Nanobody design against an SseB protein N-terminal domain-containing protein

The target is an SseB protein N-terminal domain-containing protein from Nocardioidaceae, or possibly one domain of it.

Target sequence: MTHTPPPFPPVVYAPTVERDDTQRLAMHRMHDDKVALFVYSAMDRLADFYSPESAWVLMSVADLQAAHEQAPYDLLYLDKRPSPGAVEAGRR

Starting nanobody, numbered sequentially along the chain: QVQLVESGGGVVQPGRSLRLSCAASGFTFRILGMGWYRQAPGKQRELVASIIISSGSINYADSVKGRFTISRDNSKNTMYLQMNSLKPEDTAVYYCATILGYRSGNPFKWHWGQGTQVTVSS

Here is the predicted structure of the unmutated complex.
Amino acid sequence: MTHTPPPFPPVVYAPTVERDDTQRLAMHRMHDDKVALFVYSAMDRLADFYSPESAWVLMSVADLQAAHEQAPYDLLYLDKRPSPGAVEAGRR
Amino acid sequence: QVQLVESGGGVVQPGRSLRLSCAASGFTFRILGMGWYRQAPGKQRELVASIIISSGSINYADSVKGRFTISRDNSKNTMYLQMNSLKPEDTAVYYCATILGYRSGNPFKWHWGQGTQVTVSS
């Protein structure tokens, strides 16, 4: 295993939810009580792995770090399907 | 397993300088960003300075701009915080933190050091 993993995309699609008339990042509480943010490298991956009906925002790595400062999350997943029953509304 | 070790804290008089170091060790990993946070007694943890690895972008809290400088050596495994013109309000436990991915990529996790105490008093 001498290969490096592919670079993290410079910009990702991050699902959002509406809460109190504002758009917030959709964060998920996992089985072990950790908070996860799921992001996607392309719109079709977001539609397929997350939801075709979800709203989203484009975020750079800097934006992901700034979001952590306002609402800490423990885990960041790229191009991964969330586990069933682990979805929780965003909190910003 | 990744370990973050802070060093360089201490007790100093106002106006003096300290340099904090954060050494990362453990498995081969991909670092997305690194930063210094601090927490004073009875207060919430706050960002002090950060570096985004892919762009090199640096951000500072307003309270430290012009006095603190974050930097990273070429090895990508050590981060520094140069703290000049220290004030009593800079007294806090300083933590380094990073968001890293492992060989498979997912998940990228936030890791925190145990902290190093900085006390600025006469």

All structures and changes in binding described here come from computation, not from measurement.

1. Problem: The starting nanobody is the first reference, the design to beat. What does the swap P107D in its CDR3 loop do? Solution: Predicted affinity rises, and this variant becomes the reference. The start has no reliably modelled pose, whereas Asp107 now lies against target Tyr77 and forms a salt bridge with target Lys80. Removing the rigid proline may help the loop fit along the target's strand.

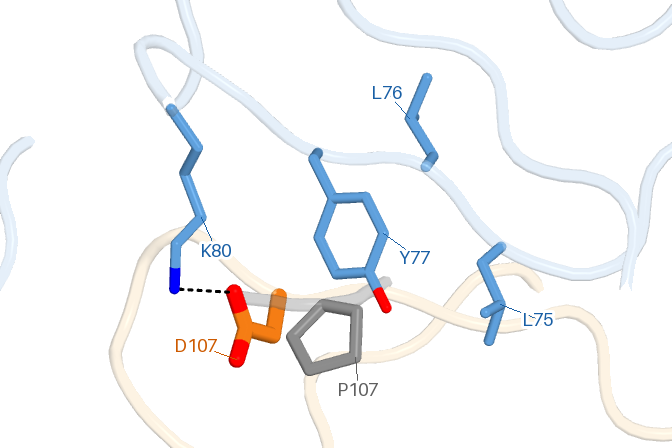
P107D near target Tyr77 and Lys80, with the old side chain gray, the new one orange and target residues blue. Each close-up shows one of several predicted models, with close polar atoms joined by dashes; some don't hold up in repeat predictions, and the text doesn't count them.

2. Problem: How does L32H in CDR1 fare? Solution: It is expected to hurt greatly and is dropped. Leu32 rests against target Phe8, and with histidine the binder cannot be placed with confidence. That aromatic ring probably prefers a nonpolar neighbor.

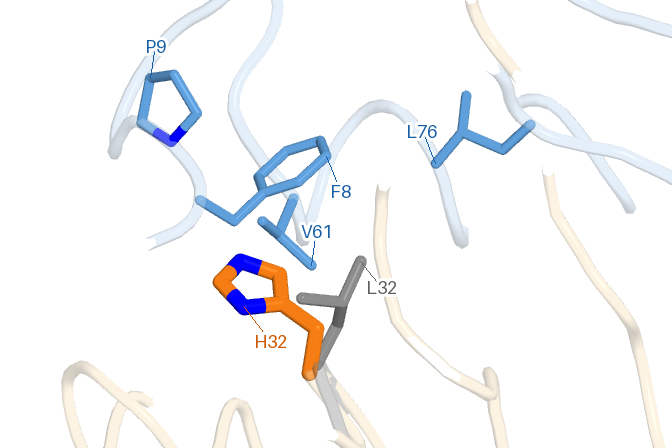
L32H, overlaid on the reference pose, near target Phe8 and Leu76.

3. Problem: What follows from W110I in CDR3? Solution: Predicted affinity falls sharply, so Trp110 stays. It contacts target Gln65, His68 and Tyr73, and its backbone hydrogen-bonds to that of target Asp74. The variant's pose is uncertain, perhaps because isoleucine cannot span the same surface.

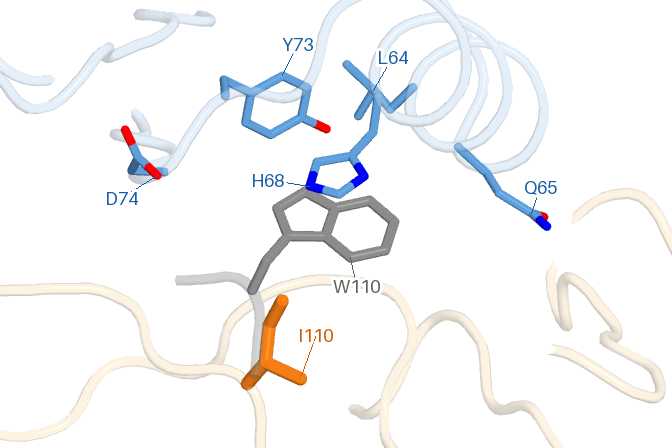
W110I beside target Gln65, His68, Tyr73 and Asp74.

4. Problem: What do S104V, G105A and F108I do together in CDR3? Solution: The predicted effect is strongly negative, and none is kept. In the reference, Ser104 grazes target Lys80 and Gly105 has no steady partner. Phe108 contacts target Phe8 and Leu76, pairing backbones with the latter. The variant lacks a dependable pose; the lost ring is a plausible cause, but this step does not isolate it.

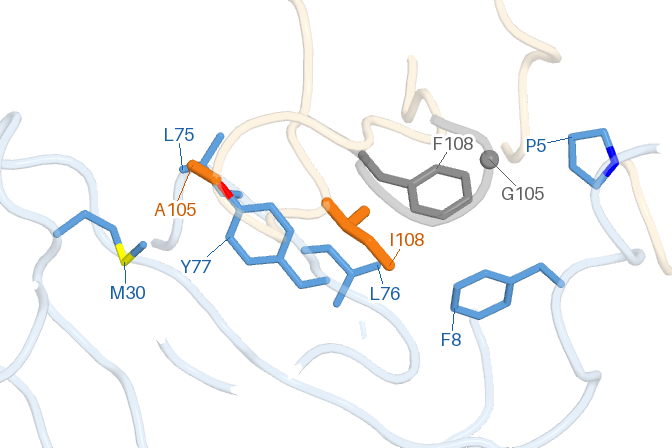
F108I and G105A, overlaid on the reference pose, near target Phe8 and Leu76.

5. Problem: How does N106M in CDR3 compare with the reference? Solution: It is predicted to bind far more weakly and is discarded. Asn106 touches target Leu78 and hydrogen-bonds to its backbone through both main chain and side chain. Methionine lacks the side-chain amide, and no clear pose emerges.

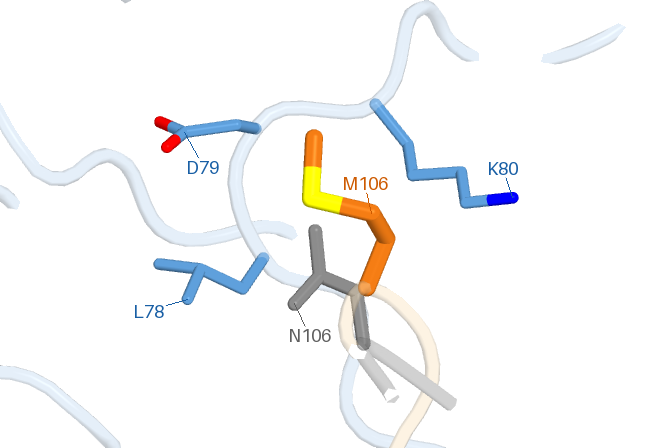
N106M near target Leu78, Asp79 and Lys80.

6. Problem: What about N106G at the same position? Solution: Predicted affinity drops steeply, and Asn106 remains. The pose is again uncertain. Since both a longer side chain and none at all fare badly, asparagine's polar fit to target Leu78 seems to matter in this reference.

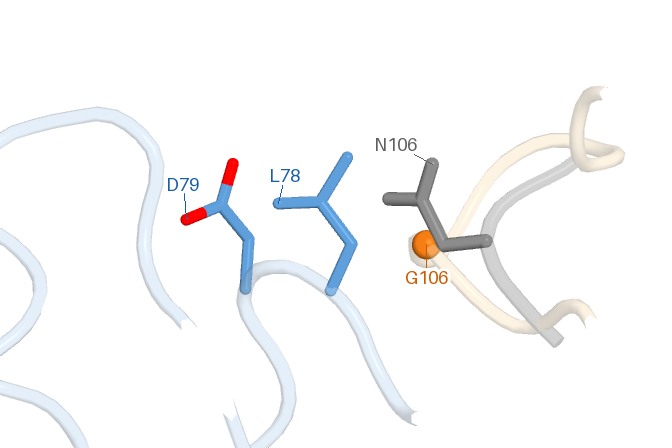
N106G near target Leu78 and Asp79.

7. Problem: What happens with R30F in CDR1 plus G105K in CDR3? Solution: The pair is expected to hurt badly, so the reference stands. Arg30 hydrogen-bonds to the backbone of target Pro6, which a phenylalanine side chain cannot do. Gly105 has no steady contact but may give the loop flexibility. Either swap could account for the variant's unsettled pose.

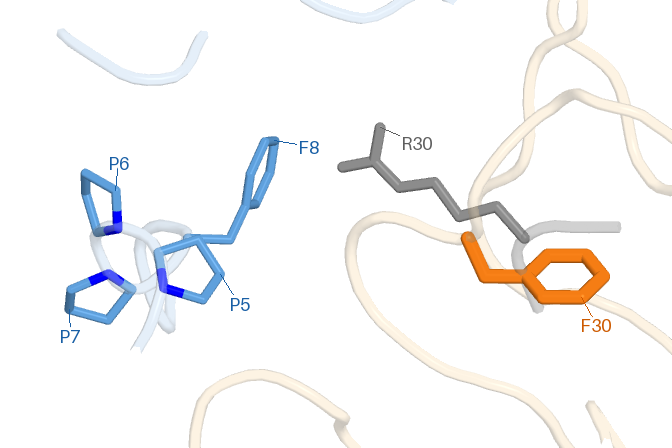
R30F beside target Pro5, Pro6, Pro7 and Phe8.

8. Problem: What is the effect of G33I in CDR1? Solution: It is expected to help and is carried forward. Gly33 only brushes target Gln65, while Ile33 sits against both Val61 and Gln65 on the target's helix. Filling this space apparently outweighs losing Asn106's side-chain bond to target Leu78 and Trp110's contact with target Gln65.

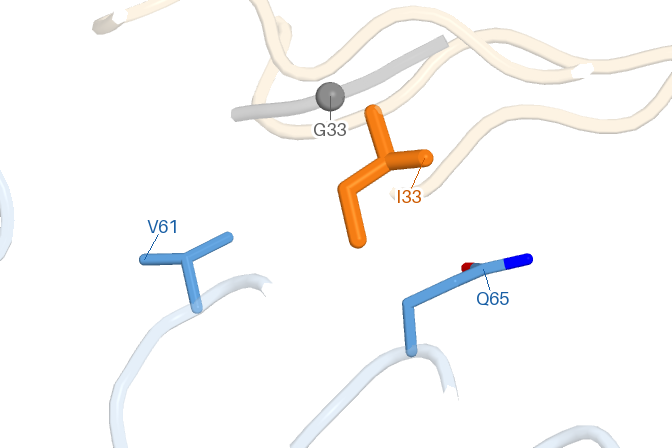
G33I beside target Val61 and Gln65.

9. Problem: How do D107V and F108Y in CDR3 fare together? Solution: Predicted affinity rises greatly, and both join the reference. Val107 keeps the contact with target Tyr77 but gives up the salt bridge to target Lys80, so that charge pair appears dispensable. Tyr108 retains phenylalanine's contacts with target Phe8 and Leu76. Nearby, Asn106 regains its bond to target Leu78 and touches target Lys80. Valine may favor an extended backbone beside the target's strand, though neither swap can be credited alone.

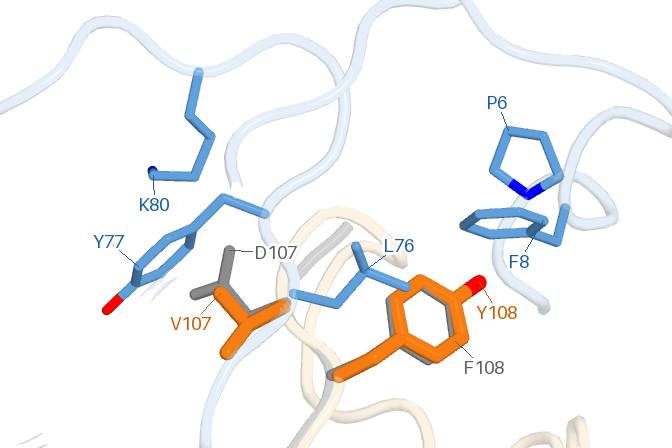
D107V and F108Y near target Phe8, Leu76, Tyr77 and Lys80.

10. Problem: What does K109R in CDR3 do? Solution: Predicted binding is about unchanged, and the swap is not adopted. Both long, positively charged side chains lie against target Leu75, apparently doing the same job.

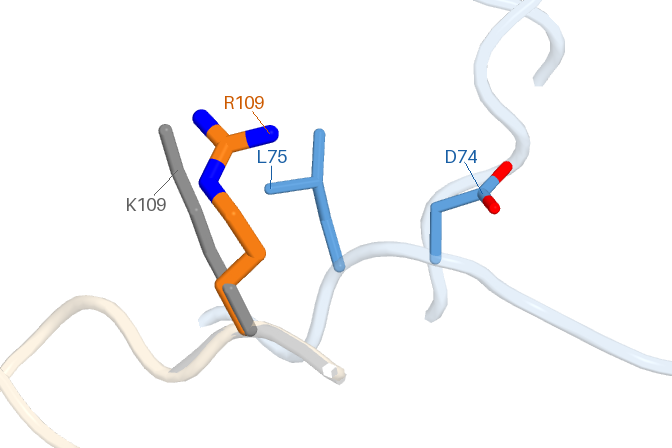
K109R beside target Asp74 and Leu75.

11. Problem: What comes of combining T28L in CDR1, S54M in CDR2 and G101L in CDR3? Solution: The variant is predicted to bind more tightly and becomes the reference. None of the old residues has a steady contact, nor does Leu28. Met54, however, reaches target Phe8 and Pro10, and Leu101 meets target Pro5. Nonpolar cover for this proline-rich stretch plausibly helps, but the swaps are not tested separately. Among other shifts, Trp110 gains a hydrogen bond to target His68 and Arg30 loses its bond to target Pro6.

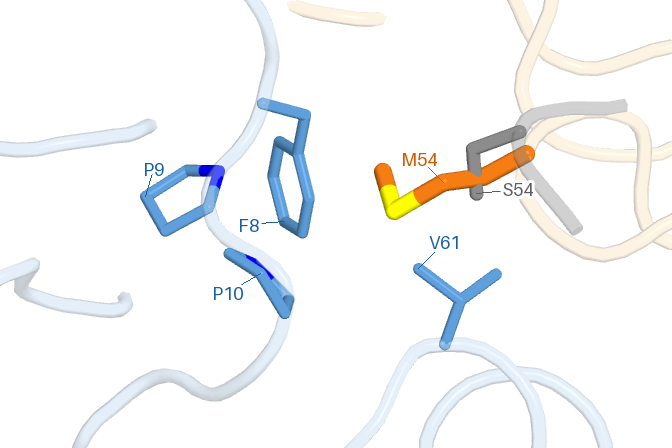
S54M near target Phe8, Pro9 and Pro10.

12. Problem: How do F29S and R30G in CDR1 affect binding? Solution: The predicted effect is roughly neutral, and the reference stands. Phe29 rests on target Pro5, which Ser29 only skims. Gly30 loses arginine's hydrogen bond to that proline's backbone and its contact with target Pro7. These contacts seem to add little here.

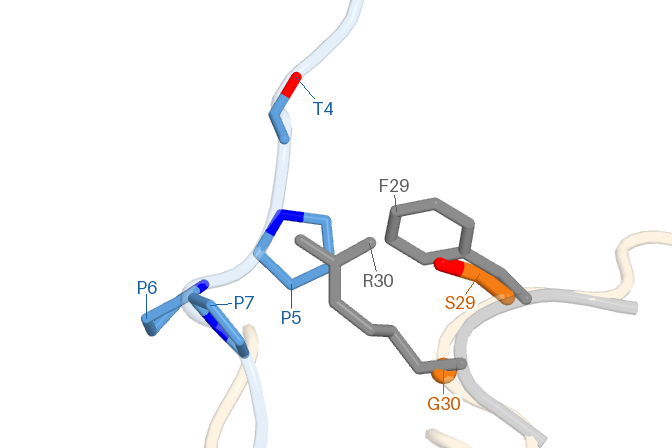
F29S and R30G near target Pro5, Pro6 and Pro7.

13. Problem: What results from I33G in CDR1 with L101S and Y108F in CDR3? Solution: Predicted affinity falls a long way, and all three are discarded. No reliable pose remains. The swaps remove the side chains that meet target Val61, Gln65 and Pro5, along with Tyr108's hydroxyl. Lost nonpolar packing is a likely cause, though each swap's share is unknown.

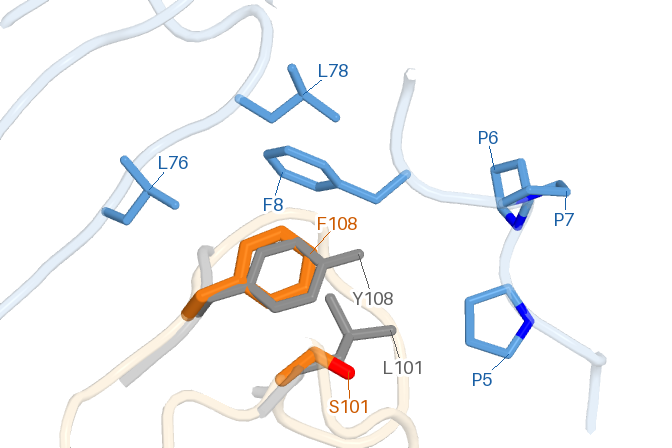
L101S and Y108F near target Pro5, Phe8 and Leu76.

14. Problem: How does I33L in CDR1 fare? Solution: The predicted effect is negative, so Ile33 stays. Leucine keeps the contact with target Gln65 but misses target Val61, suggesting that the position of the branch matters. Although binder Arg30 and Tyr37 gain hydrogen bonds, Trp110 loses its bond to target His68, and Lys109 approaches the like charge of target Lys34.

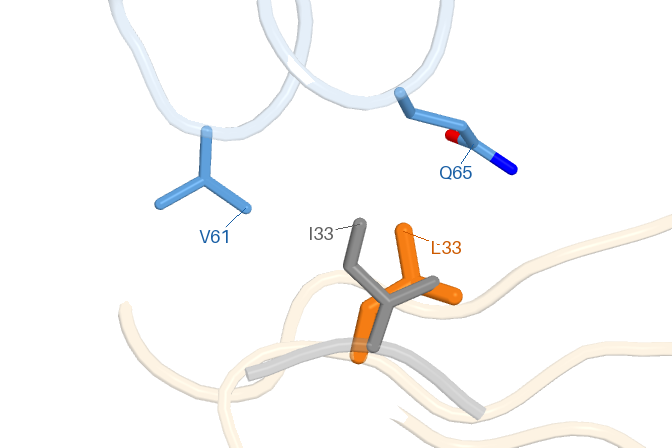
I33L beside target Val61 and Gln65.

15. Problem: What do Y102D and K109R do together in CDR3? Solution: They are expected to help, and both are kept. Neither residue at 102 has a steady target contact, and Arg109 lies on target Leu75 as lysine does. Tyr108 gains packing against target Leu76, while Asn106 loses its backbone pairing with target Leu78. The neutral result in step 10 points toward Asp102 or the combination, but the contacts offer no clear explanation.

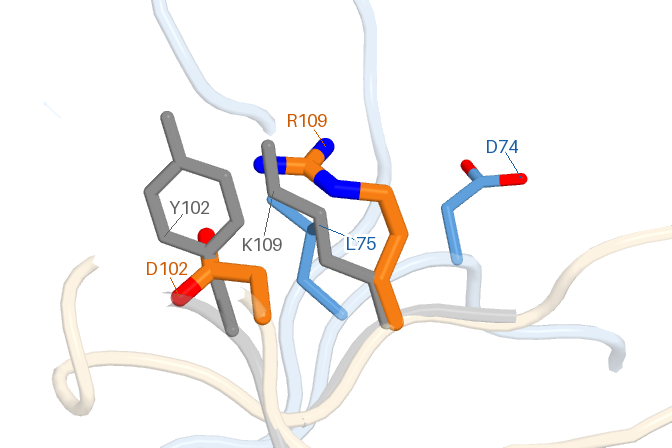
Y102D and K109R, with target Asp74 and Leu75.

16. Problem: What is the effect of M54R in CDR2? Solution: Predicted affinity holds about level, and Met54 remains. Arginine trades methionine's packing against target Phe8, Pro9 and Pro10 for a hydrogen bond to the backbone of target Phe8, seemingly an even exchange.

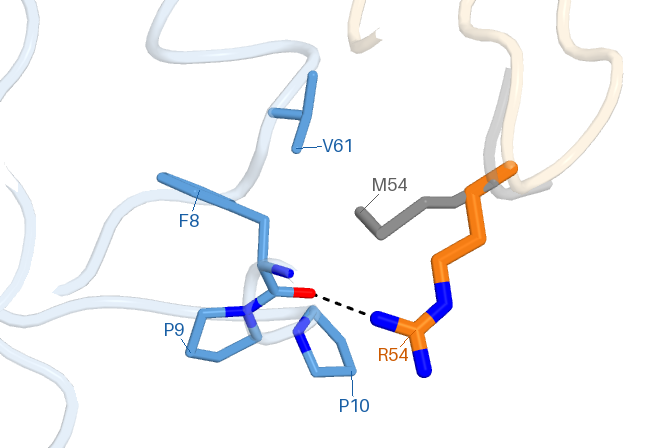
M54R near target Phe8, Pro9 and Pro10.

17. Problem: What happens with I52W in CDR2 and W110M in CDR3? Solution: The variant is predicted to bind much more weakly and is rejected. Ile52 contacts target Val61 and Ala62, whereas Trp52 touches only the former. Met110 keeps the backbone pairing with target Asp74 but loses the contact with target Tyr73 and the hydrogen bond to target His68. Step 3 suggests that losing Trp110 is costly, though bulk at 52 may contribute.

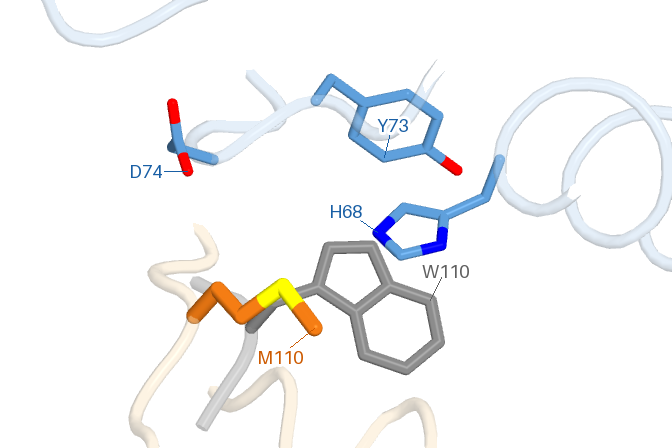
W110M beside target His68, Tyr73 and Asp74.

The best design is the one from step 15, predicted to bind far more tightly than the start, with a confidently modelled interface. It carries T28L, G33I, S54M, G101L, Y102D, P107V, F108Y and K109R.

Final sequence: QVQLVESGGGVVQPGRSLRLSCAASGFLFRILIMGWYRQAPGKQRELVASIIIMSGSINYADSVKGRFTISRDNSKNTMYLQMNSLKPEDTAVYYCATILLDRSGNVYRWHWGQGTQVTVSS

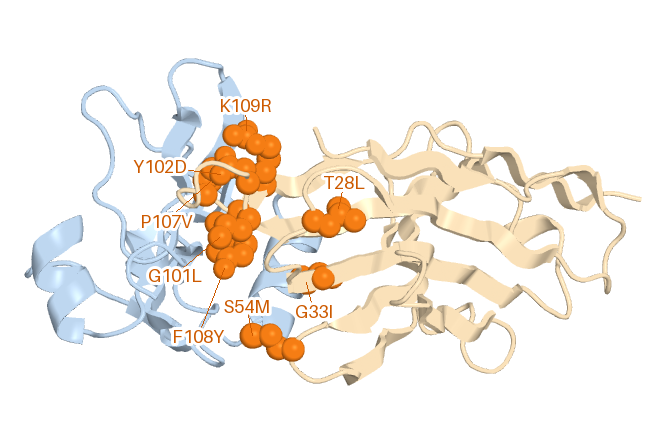
The final complex, with the target pale blue, the binder pale orange and side chains that differ from the start as orange spheres.

The predictions favor a binder whose CDR3 pairs its backbone with target Asp74 and Leu76. Along that stretch, the preferred design has valine at 107 against target Leu75 and Tyr77, an aromatic ring at 108 against target Phe8, arginine or lysine at 109, and tryptophan at 110 against target His68 and Tyr73. Isoleucines at binder positions 33 and 52 suit the helix around target Val61. The target's proline-rich segment is met by nonpolar Leu32, Met54 and Leu101, although arginine also serves at 54, and positions 29 and 30 tolerate small residues in the one pairing tried.

The predictions argue against histidine at binder position 32, glycine or leucine at 33, and giving up the tryptophan at 110. Methionine and glycine at 106 are also best avoided, though Asn106 is not among the final design's steady contacts.